Reshaping a minibinder against Psychroflexus phosphoglycerate mutase

The starting design is an 81-residue minibinder that lays its first helix across a loop-rich surface of phosphoglycerate mutase from Psychroflexus. All structures and outcomes described here are computer predictions, not measurements.

Target sequence: MKRLILLRHGKSAWDNNLPDKKRPLKSRAFEDVEQVANAFQNENNYFFTMYSSPAIRAQTTAKLFAEKLKDRVEAFHIKEEFYTFDASEVVQLVLNLPDASDNILLVGHNPAYTQLINYFCEDASIDNLPTTGLVELQFKAKNWNTIKNAKLSLSIFPKNLRD

Starting binder sequence: QRLSRRDQRIAELLRRVMKILNMAMEEVQERIEDLEDEEEEETDEEEKEEYRRQIRILKIIYRILSRAHRIVSRILARVLN

A model of the two together, with the target as the first chain:
């Protein structure tokens, strides 16, 4: 079994003087990441490897998430190729993931991540993966390059954790 | 099948356009999400309706960007064929 976990970066500030890669998180995103990480920790016990886009908003989200779940993070990589908004590019990245890692978490961007979820899950669809939203996809496959239809096994959205 | 140099340059341009459209879609979507939060927190009904109007406009813009992305993607597929 292969598990692909998709985590969209947290809510981010707008500053017209900053390039997109350097937009920081809003303060609210720190609480959102903690709540989503805690909910994820309660839903499973497996170890996983993380890859993050280098965009500041993504890698800050990834670092906060990893700190909360540090006992389960086997490896943590920040890689330029994960700075992409294109679903077809993310598909190619996923197909080339190392087969030694059965559970992989990616931190990145829409519209790619919403489109990726809907691409793999024909019988489950989402309108939008929100900021700090997390989805787990399960594949009955031994190799990443042979993954096909996913089961959407977990969905954690920040607004559903607030009362 | 090999592409001519002209077709390779056109494909590269189309891929660049698709990346621009995707980045714009992310930005519009983030702004929609921000406005949805503001609307939910607002207590004045006149201000809530103003937020809803802005959200409707941005959703139209998002649909235009998404349609443009699909069109460029089809053109790219023809160039690569």
């Amino acid at each position: 079994m292969k598990r692909l976990i998709l985590l969209r970066h947290g809510k981010s500030a707008w500053d017209n003087n900053l390039p997109d890669k350097k937009r920081p998180l809003k303060s609210r995103a720190f609480e959102d990441v903690e709540q989503v990480a805690n909910a994820f920790q309660n839903e499973n016990n497996y170890f996983f490897t993380m890859y993050s886009s280098p965009a500041i908003r993504a890698q800050t989200t990834a670092k906060l998430f990893a700190e909360k779940l540090k006992d389960r993070v086997e490896a943590f990589h920040i890689k330029e190729e994960f700075y992409t908004f294109d679903a077809s590019e993310v598909v190619q990245l996923v197909l080339n993931l190392p087969d030694a890692s059965d559970n992989i978490l990616l931190v990145g961007h829409n519209p790619a991540y919403t489109q990726l979820i809907n691409y793999f899950c024909e019988d489950a669809s989402i309108d939008n993966l929100p900021t700090t939203g997390l989805v787990e996809l399960q594949f009955k496959a031994k190799n990443w390059n042979t993954i096909k239809n996913a089961k959407l096994s977990l969905s954690i959205f920040p607004k559903n954790l607030r009362d | 099948q090999r592409l001519s140099r002209r077709d390779q340059r056109i494909a590269e341009l189309l891929r660049r356009v698709m990346k621009i459209l995707n980045m714009a879609m992310e930005e519009v979507q983030e702004r929609i999400e921000d406005l949805e939060d503001e609307e939910e927190e607002e207590t004045d009904e006149e201000e809530k309706e103003e937020y809803r109007r802005q959200i409707r406009i941005l959703k139209i813009i998002y649909r235009i960007l998404s349609r443009a992305h699909r069109i460029v993607s089809r053109i790219l597929a023809r160039v690569l064929n």

At one end of the interface, the binder's Asn22, Met23 and Met25 rest against a nonpolar patch formed by the target's Phe85 and Pro111. Further along, its Glu27, Glu30 and Arg31 gather around the target's Trp14. The helix also presents a row of acidic side chains, Glu26, Glu30, Glu33, Asp34 and Asp37, which form salt bridges with arginines and lysines of the target. Each design below makes one replacement in the working design, the best so far, and is compared with it.

The first design puts glutamine in place of Glu30 and is predicted to weaken binding. Glutamate packs against the target's Trp14 and forms a salt bridge with its Arg23. The neutral amide gives up both, hydrogen bonding to the target's Ser12 and touching Thr131 instead. These new contacts apparently do not repay the loss, and Glu30 stays.

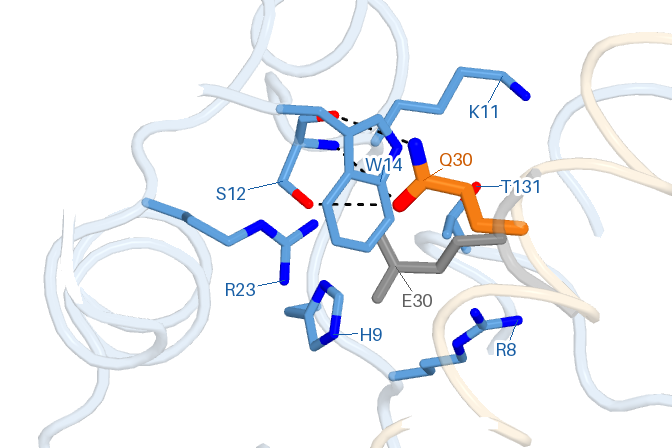
Glutamine (orange) in place of the binder's Glu30 (gray), with target residues in blue, including Ser12, Trp14, Arg23 and Thr131. The close-ups each come from a single predicted structure, whose polar contacts are dashed; the text goes by what most predictions agree on, which may be fewer bonds.

Aspartate in place of Glu33 is predicted to weaken binding greatly. Glutamate forms a salt bridge with the target's Arg8, hydrogen bonds to Asn128 and Thr131, and lies against Pro130. Aspartate has the same charge but is one methylene group shorter, and it only grazes Asn128. Charge seems of little use here without the reach to deliver it.

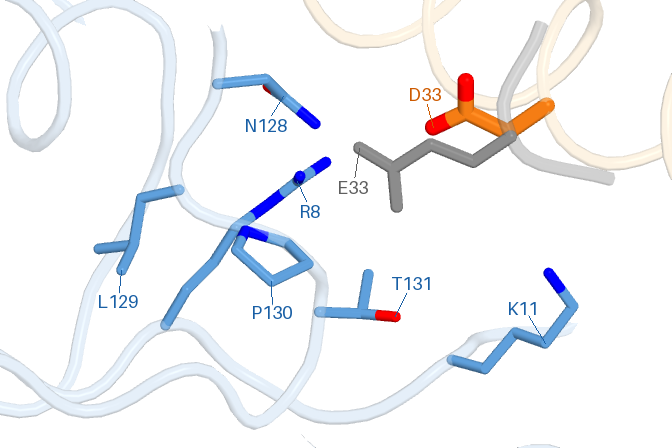
Aspartate in place of Glu33, near the target's Arg8, Asn128, Pro130 and Thr131.

With tyrosine in place of Lys19, predicted binding weakens. Lysine has no lasting contact with the target, whereas the tyrosine ring settles against the target's Phe85. The contacts do not explain the loss, but they show that an added aromatic contact need not be an improvement.

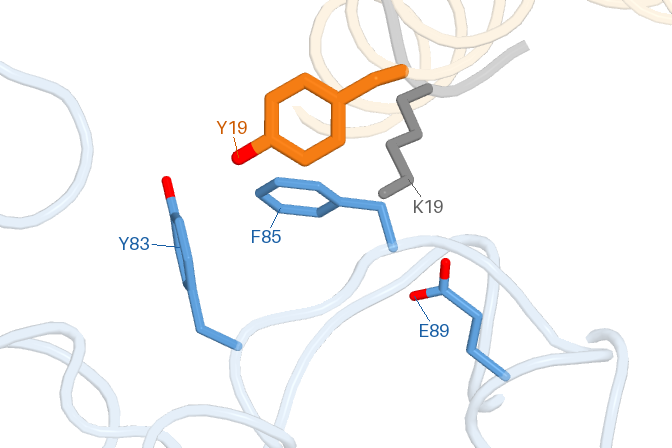
Tyrosine in place of Lys19, near the target's Tyr83, Phe85 and Glu89.

Asparagine in place of Met23 brings a large predicted weakening. Methionine lies against the target's Asp20 and Phe85, while asparagine touches only Phe85, and the binder's Glu33 also loses its hydrogen bonds to the target's Thr131. A short polar amide probably covers the phenyl ring less well than a long nonpolar side chain.

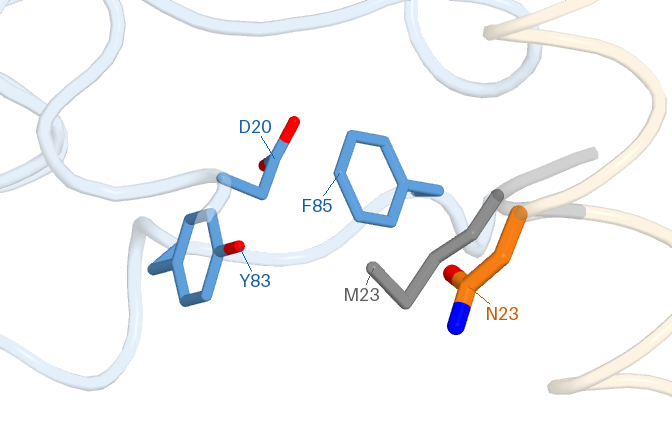
Asparagine in place of Met23, beside the target's Asp20, Tyr83 and Phe85.

Threonine in place of Glu26 is also predicted to weaken binding. Glutamate has mixed surroundings on the target: it pairs with Arg57, hydrogen bonds to His9 and touches Phe85 and Asn110, but sits near the like charge of Asp20. Threonine retains Phe85 and hydrogen bonds to the backbone of Asn110, giving up His9 and Arg57. Elsewhere, the binder's Gln29 slips off the target's Asn128, and Glu33 loses its bonds to Thr131.

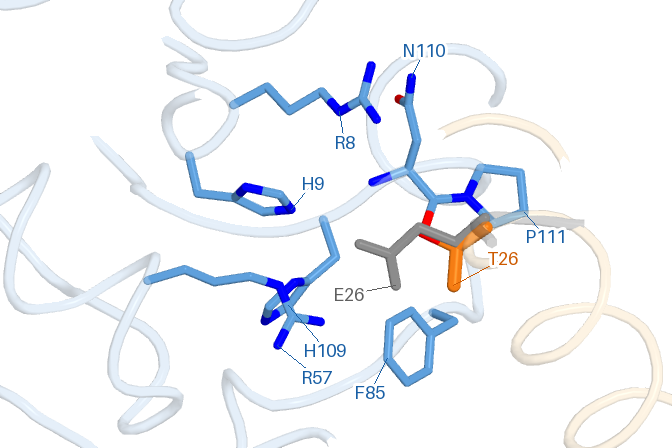
Threonine in place of Glu26, among the target's His9, Arg57, Phe85 and Asn110.

Serine in place of Glu26 is predicted to strengthen binding, and this becomes the working design. Like threonine, it touches the target's Phe85 and bonds to the Asn110 backbone, escaping Asp20 at the cost of His9 and Arg57. The gain comes even though the binder's Glu33 releases the target's Thr131 and its Asp34 releases the target's Lys26. Since serine and threonine have the same partners, direct contacts cannot explain their opposite outcomes. Threonine's branched side chain may fit less easily, or suit the helix less well.

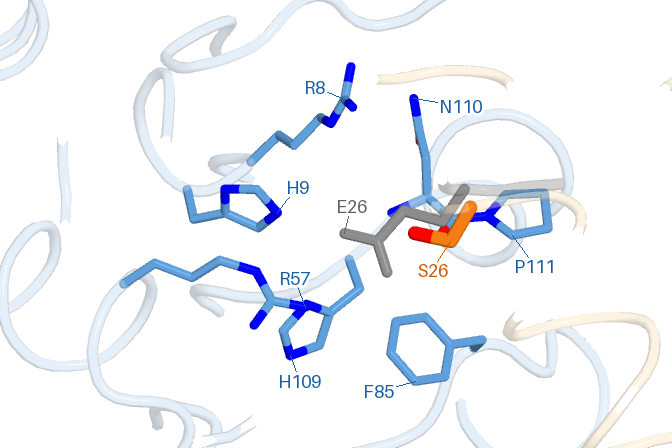
Serine in place of Glu26, among the target's His9, Arg57, Phe85 and Asn110.

On this new background, glutamine in place of Glu27 leaves predicted binding about the same. Either side chain rests on the target's Trp14, suggesting that this contact does not need a charge. New hydrogen bonds from the binder's Asn22 and Gln29 to the target's Asp86 and Asn110, respectively, bring no clear benefit, so Glu27 remains.

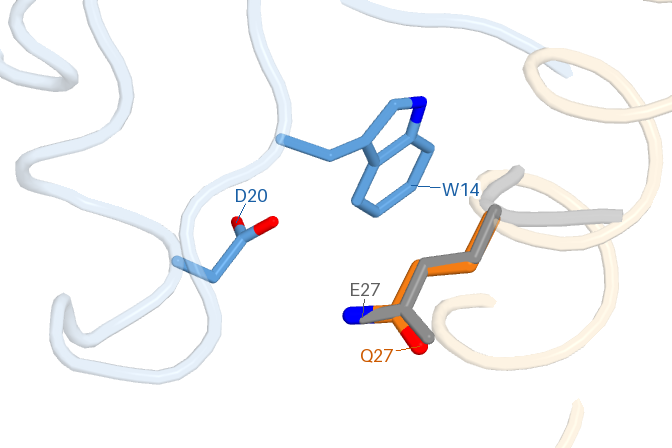
Glutamine in place of Glu27, beside the target's Trp14 and Asp20.

Tyrosine in place of Met23 makes no appreciable difference to predicted binding and is not adopted. The ring keeps the contact with the target's Phe85 and drops that with Asp20. Elsewhere, the binder gains contacts with the target's Asp86 and Asn110 and loses some with Trp14 and Asn128. Tyrosine and asparagine both leave Asp20, so the difference between them more likely lies in having a large, mostly nonpolar surface against Phe85.

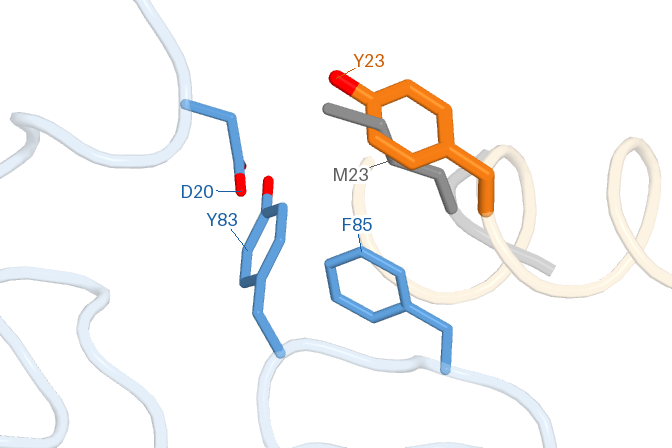
Tyrosine in place of Met23, beside the target's Asp20, Tyr83 and Phe85.

Glutamate in place of Arg2 is predicted to leave binding essentially unchanged. This position lies in a loop at the binder's amino terminus, and neither residue engages the target. The binder's Asn22 again picks up the target's Asp86, without evident benefit, and the charge reversal is not kept.

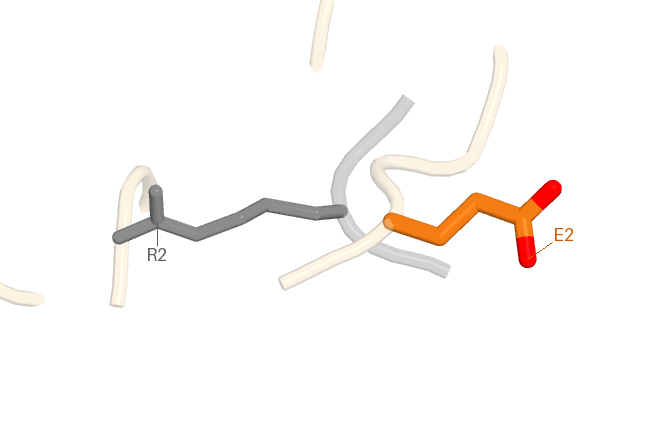
Glutamate in place of Arg2, with no target residue close enough to be drawn.

Arginine in place of Asp37 is predicted to weaken binding severely. Aspartate forms salt bridges with the target's Lys11 and Arg28. Arginine still touches Arg28, but brings a positive charge close to both that residue and the target's Arg162. Exchanging attraction for repulsion is the likely cause.

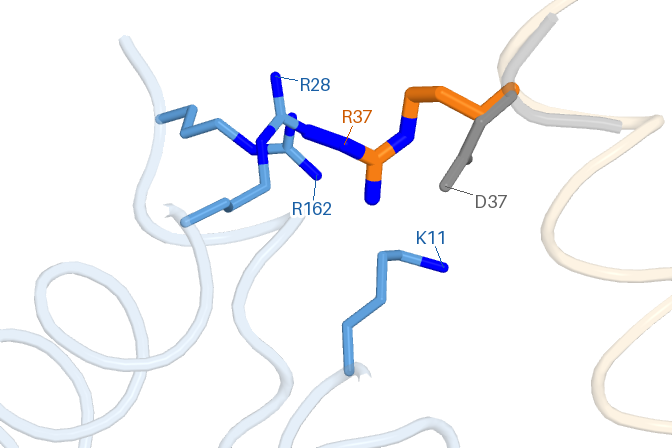
Arginine in place of Asp37, near the target's Lys11, Arg28 and Arg162.

Leucine in place of Ala24 has little effect on predicted binding. Although the position lies on the binding helix, neither side chain makes a sustained contact with the target, so the extra nonpolar surface finds no partner there. The binder's Gln29 comes to touch the target's Asn110, but the working design stays as it is.

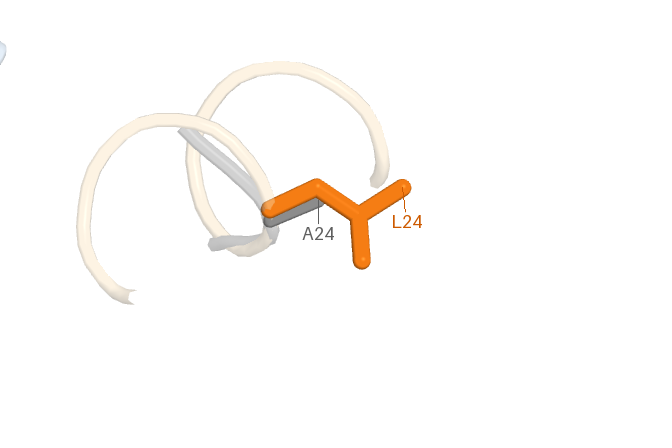
Leucine in place of Ala24, with no target residue near enough to show.

With tryptophan in place of Ser26, a large weakening of binding is predicted. Serine fits against the target's Phe85 and the backbone of Asn110, whereas the tryptophan design cannot be placed on the target with confidence. No new contacts can be trusted, although a reasonable inference is that the indole ring is too bulky for this space.

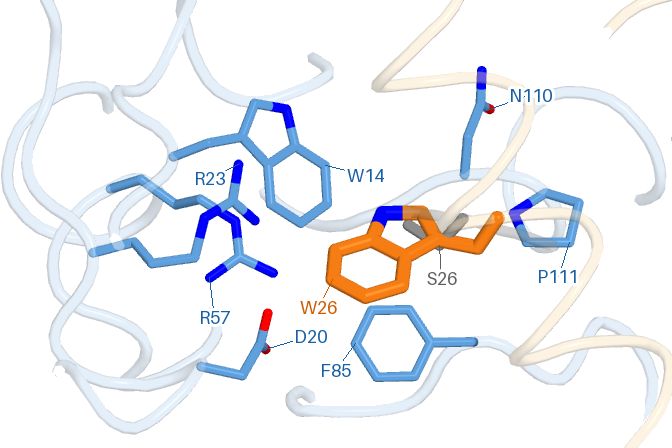
Tryptophan in place of Ser26, in an uncertain pose near the target's Arg57, Phe85, Asn110 and Pro111.

Aspartate in place of Glu30 is predicted to weaken binding. It keeps the salt bridge with the target's Arg23 and adds others with Arg8 and Arg57, but no longer lies against Trp14. The binder's Asp34 also loses its hydrogen bond to that ring. Both glutamine and aspartate at position 30 leave Trp14, which suggests that glutamate's combination of packing and charge is worth more than additional salt bridges.

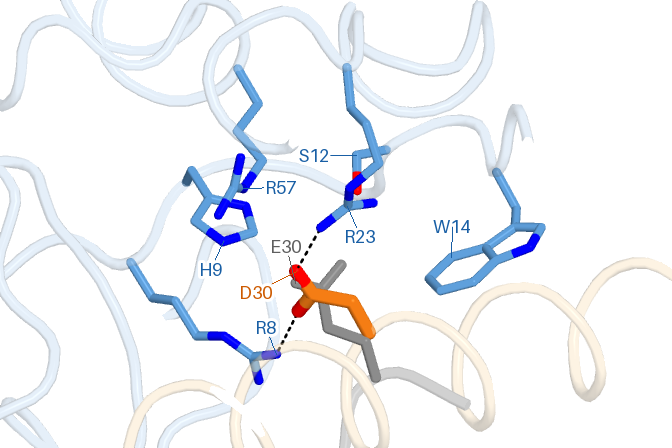
Aspartate in place of Glu30, among the target's Arg8, Trp14, Arg23 and Arg57.

Predicted binding weakens with tryptophan in place of Asp37. The ring spreads against the target's Lys11, Lys26 and Arg28, but cannot reproduce aspartate's salt bridges, and several contacts rearrange along the helix. The penalty is smaller than with arginine, consistent with a basic patch that prefers an acid and tolerates a neutral residue better than a positive one.

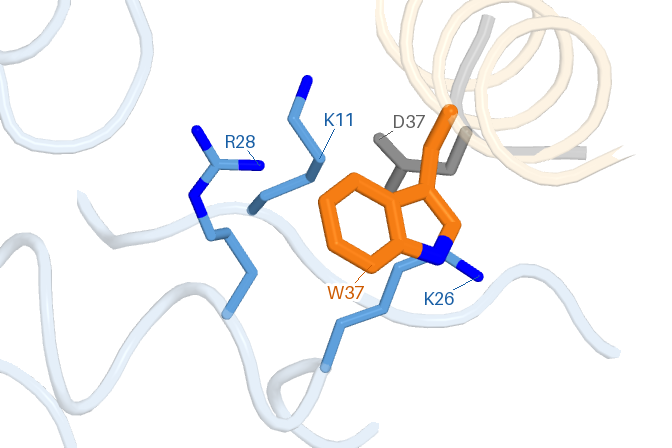
Tryptophan in place of Asp37, with the earlier binder overlaid on the new pose, near the target's Lys11, Lys26 and Arg28.

Phenylalanine in place of Glu27 is predicted neither to strengthen nor to weaken binding noticeably. It rests on the target's Trp14, as glutamate and glutamine do. With acidic, amide and aromatic side chains faring alike, the position appears permissive, and Glu27 is retained.

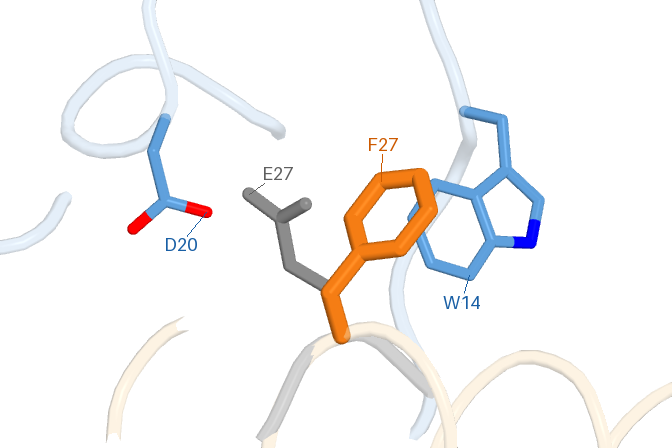
Phenylalanine in place of Glu27, beside the target's Trp14 and Asp20.

Asparagine in place of Gln29 is predicted to strengthen binding. In the working design, glutamine only brushes the target's Asn128. The shorter side chain hydrogen bonds to the target's Arg8, Asn110 and Asn128, while the binder's Glu33 regains Pro130 and the Thr131 backbone on the target. The amide group is unchanged, so better placement probably accounts for the gain. Asn29 joins Ser26 in the working design.

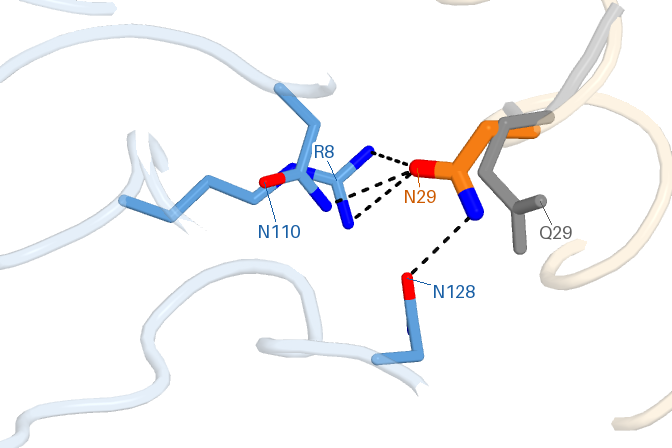
Asparagine in place of Gln29, among the target's Arg8, Asn110 and Asn128.

Tyrosine in place of Glu33 is predicted to weaken binding sharply. The ring lies against the target's Pro130 and Thr131, but the salt bridge to Arg8 and the hydrogen bonds to Asn128 and the Thr131 backbone disappear. Together with the aspartate result, this suggests that the site needs both the charge and the length of glutamate.

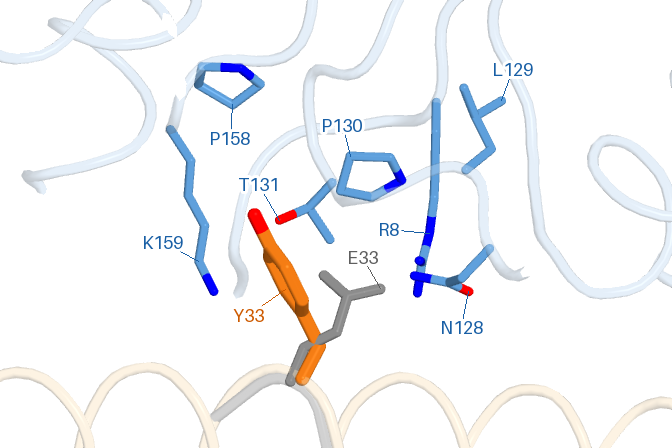
Tyrosine in place of Glu33, near the target's Arg8, Asn128, Pro130 and Thr131.

The best design overall therefore carries serine in place of Glu26 and asparagine in place of Gln29. It is predicted to bind much more strongly than the starting design, and its interface is modelled with confidence. The binder's Glu40 and Glu41, both unchanged, now form salt bridges with the target's Lys159 and Arg28, respectively.

Final binder sequence: QRLSRRDQRIAELLRRVMKILNMAMSEVNERIEDLEDEEEEETDEEEKEEYRRQIRILKIIYRILSRAHRIVSRILARVLN

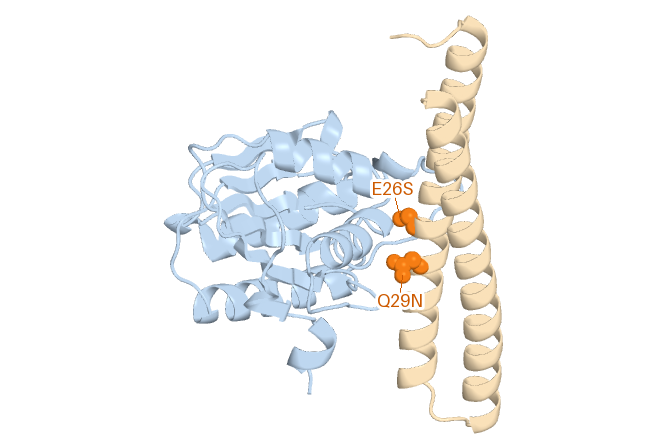
The final complex, with the target pale blue, the binder pale orange, and the changed side chains, Ser26 and Asn29, as orange spheres.

For this target, the predictions favor a helix with a large, mostly nonpolar side chain at position 23, methionine or tyrosine, against the target's Phe85. At position 26 they favor a small, unbranched serine that bonds to the target's Asn110 backbone, and at 29 an asparagine that links the target's Arg8, Asn110 and Asn128. Acids carry much of the remaining interface: glutamate at 30 for the target's Trp14 and Arg23, glutamate at 33 for its Arg8 and the loop from Asn128 to Thr131, and aspartate at 37 for its Lys11 and Arg28. Binder positions 2, 24 and 27 tolerate the replacements tried, without gain.

The predictions argue against shortening or neutralizing the glutamates at 30 and 33, placing threonine or tryptophan at 26, putting a small polar residue at 23 or tyrosine at 19, and removing the negative charge at 37, above all by reversing it.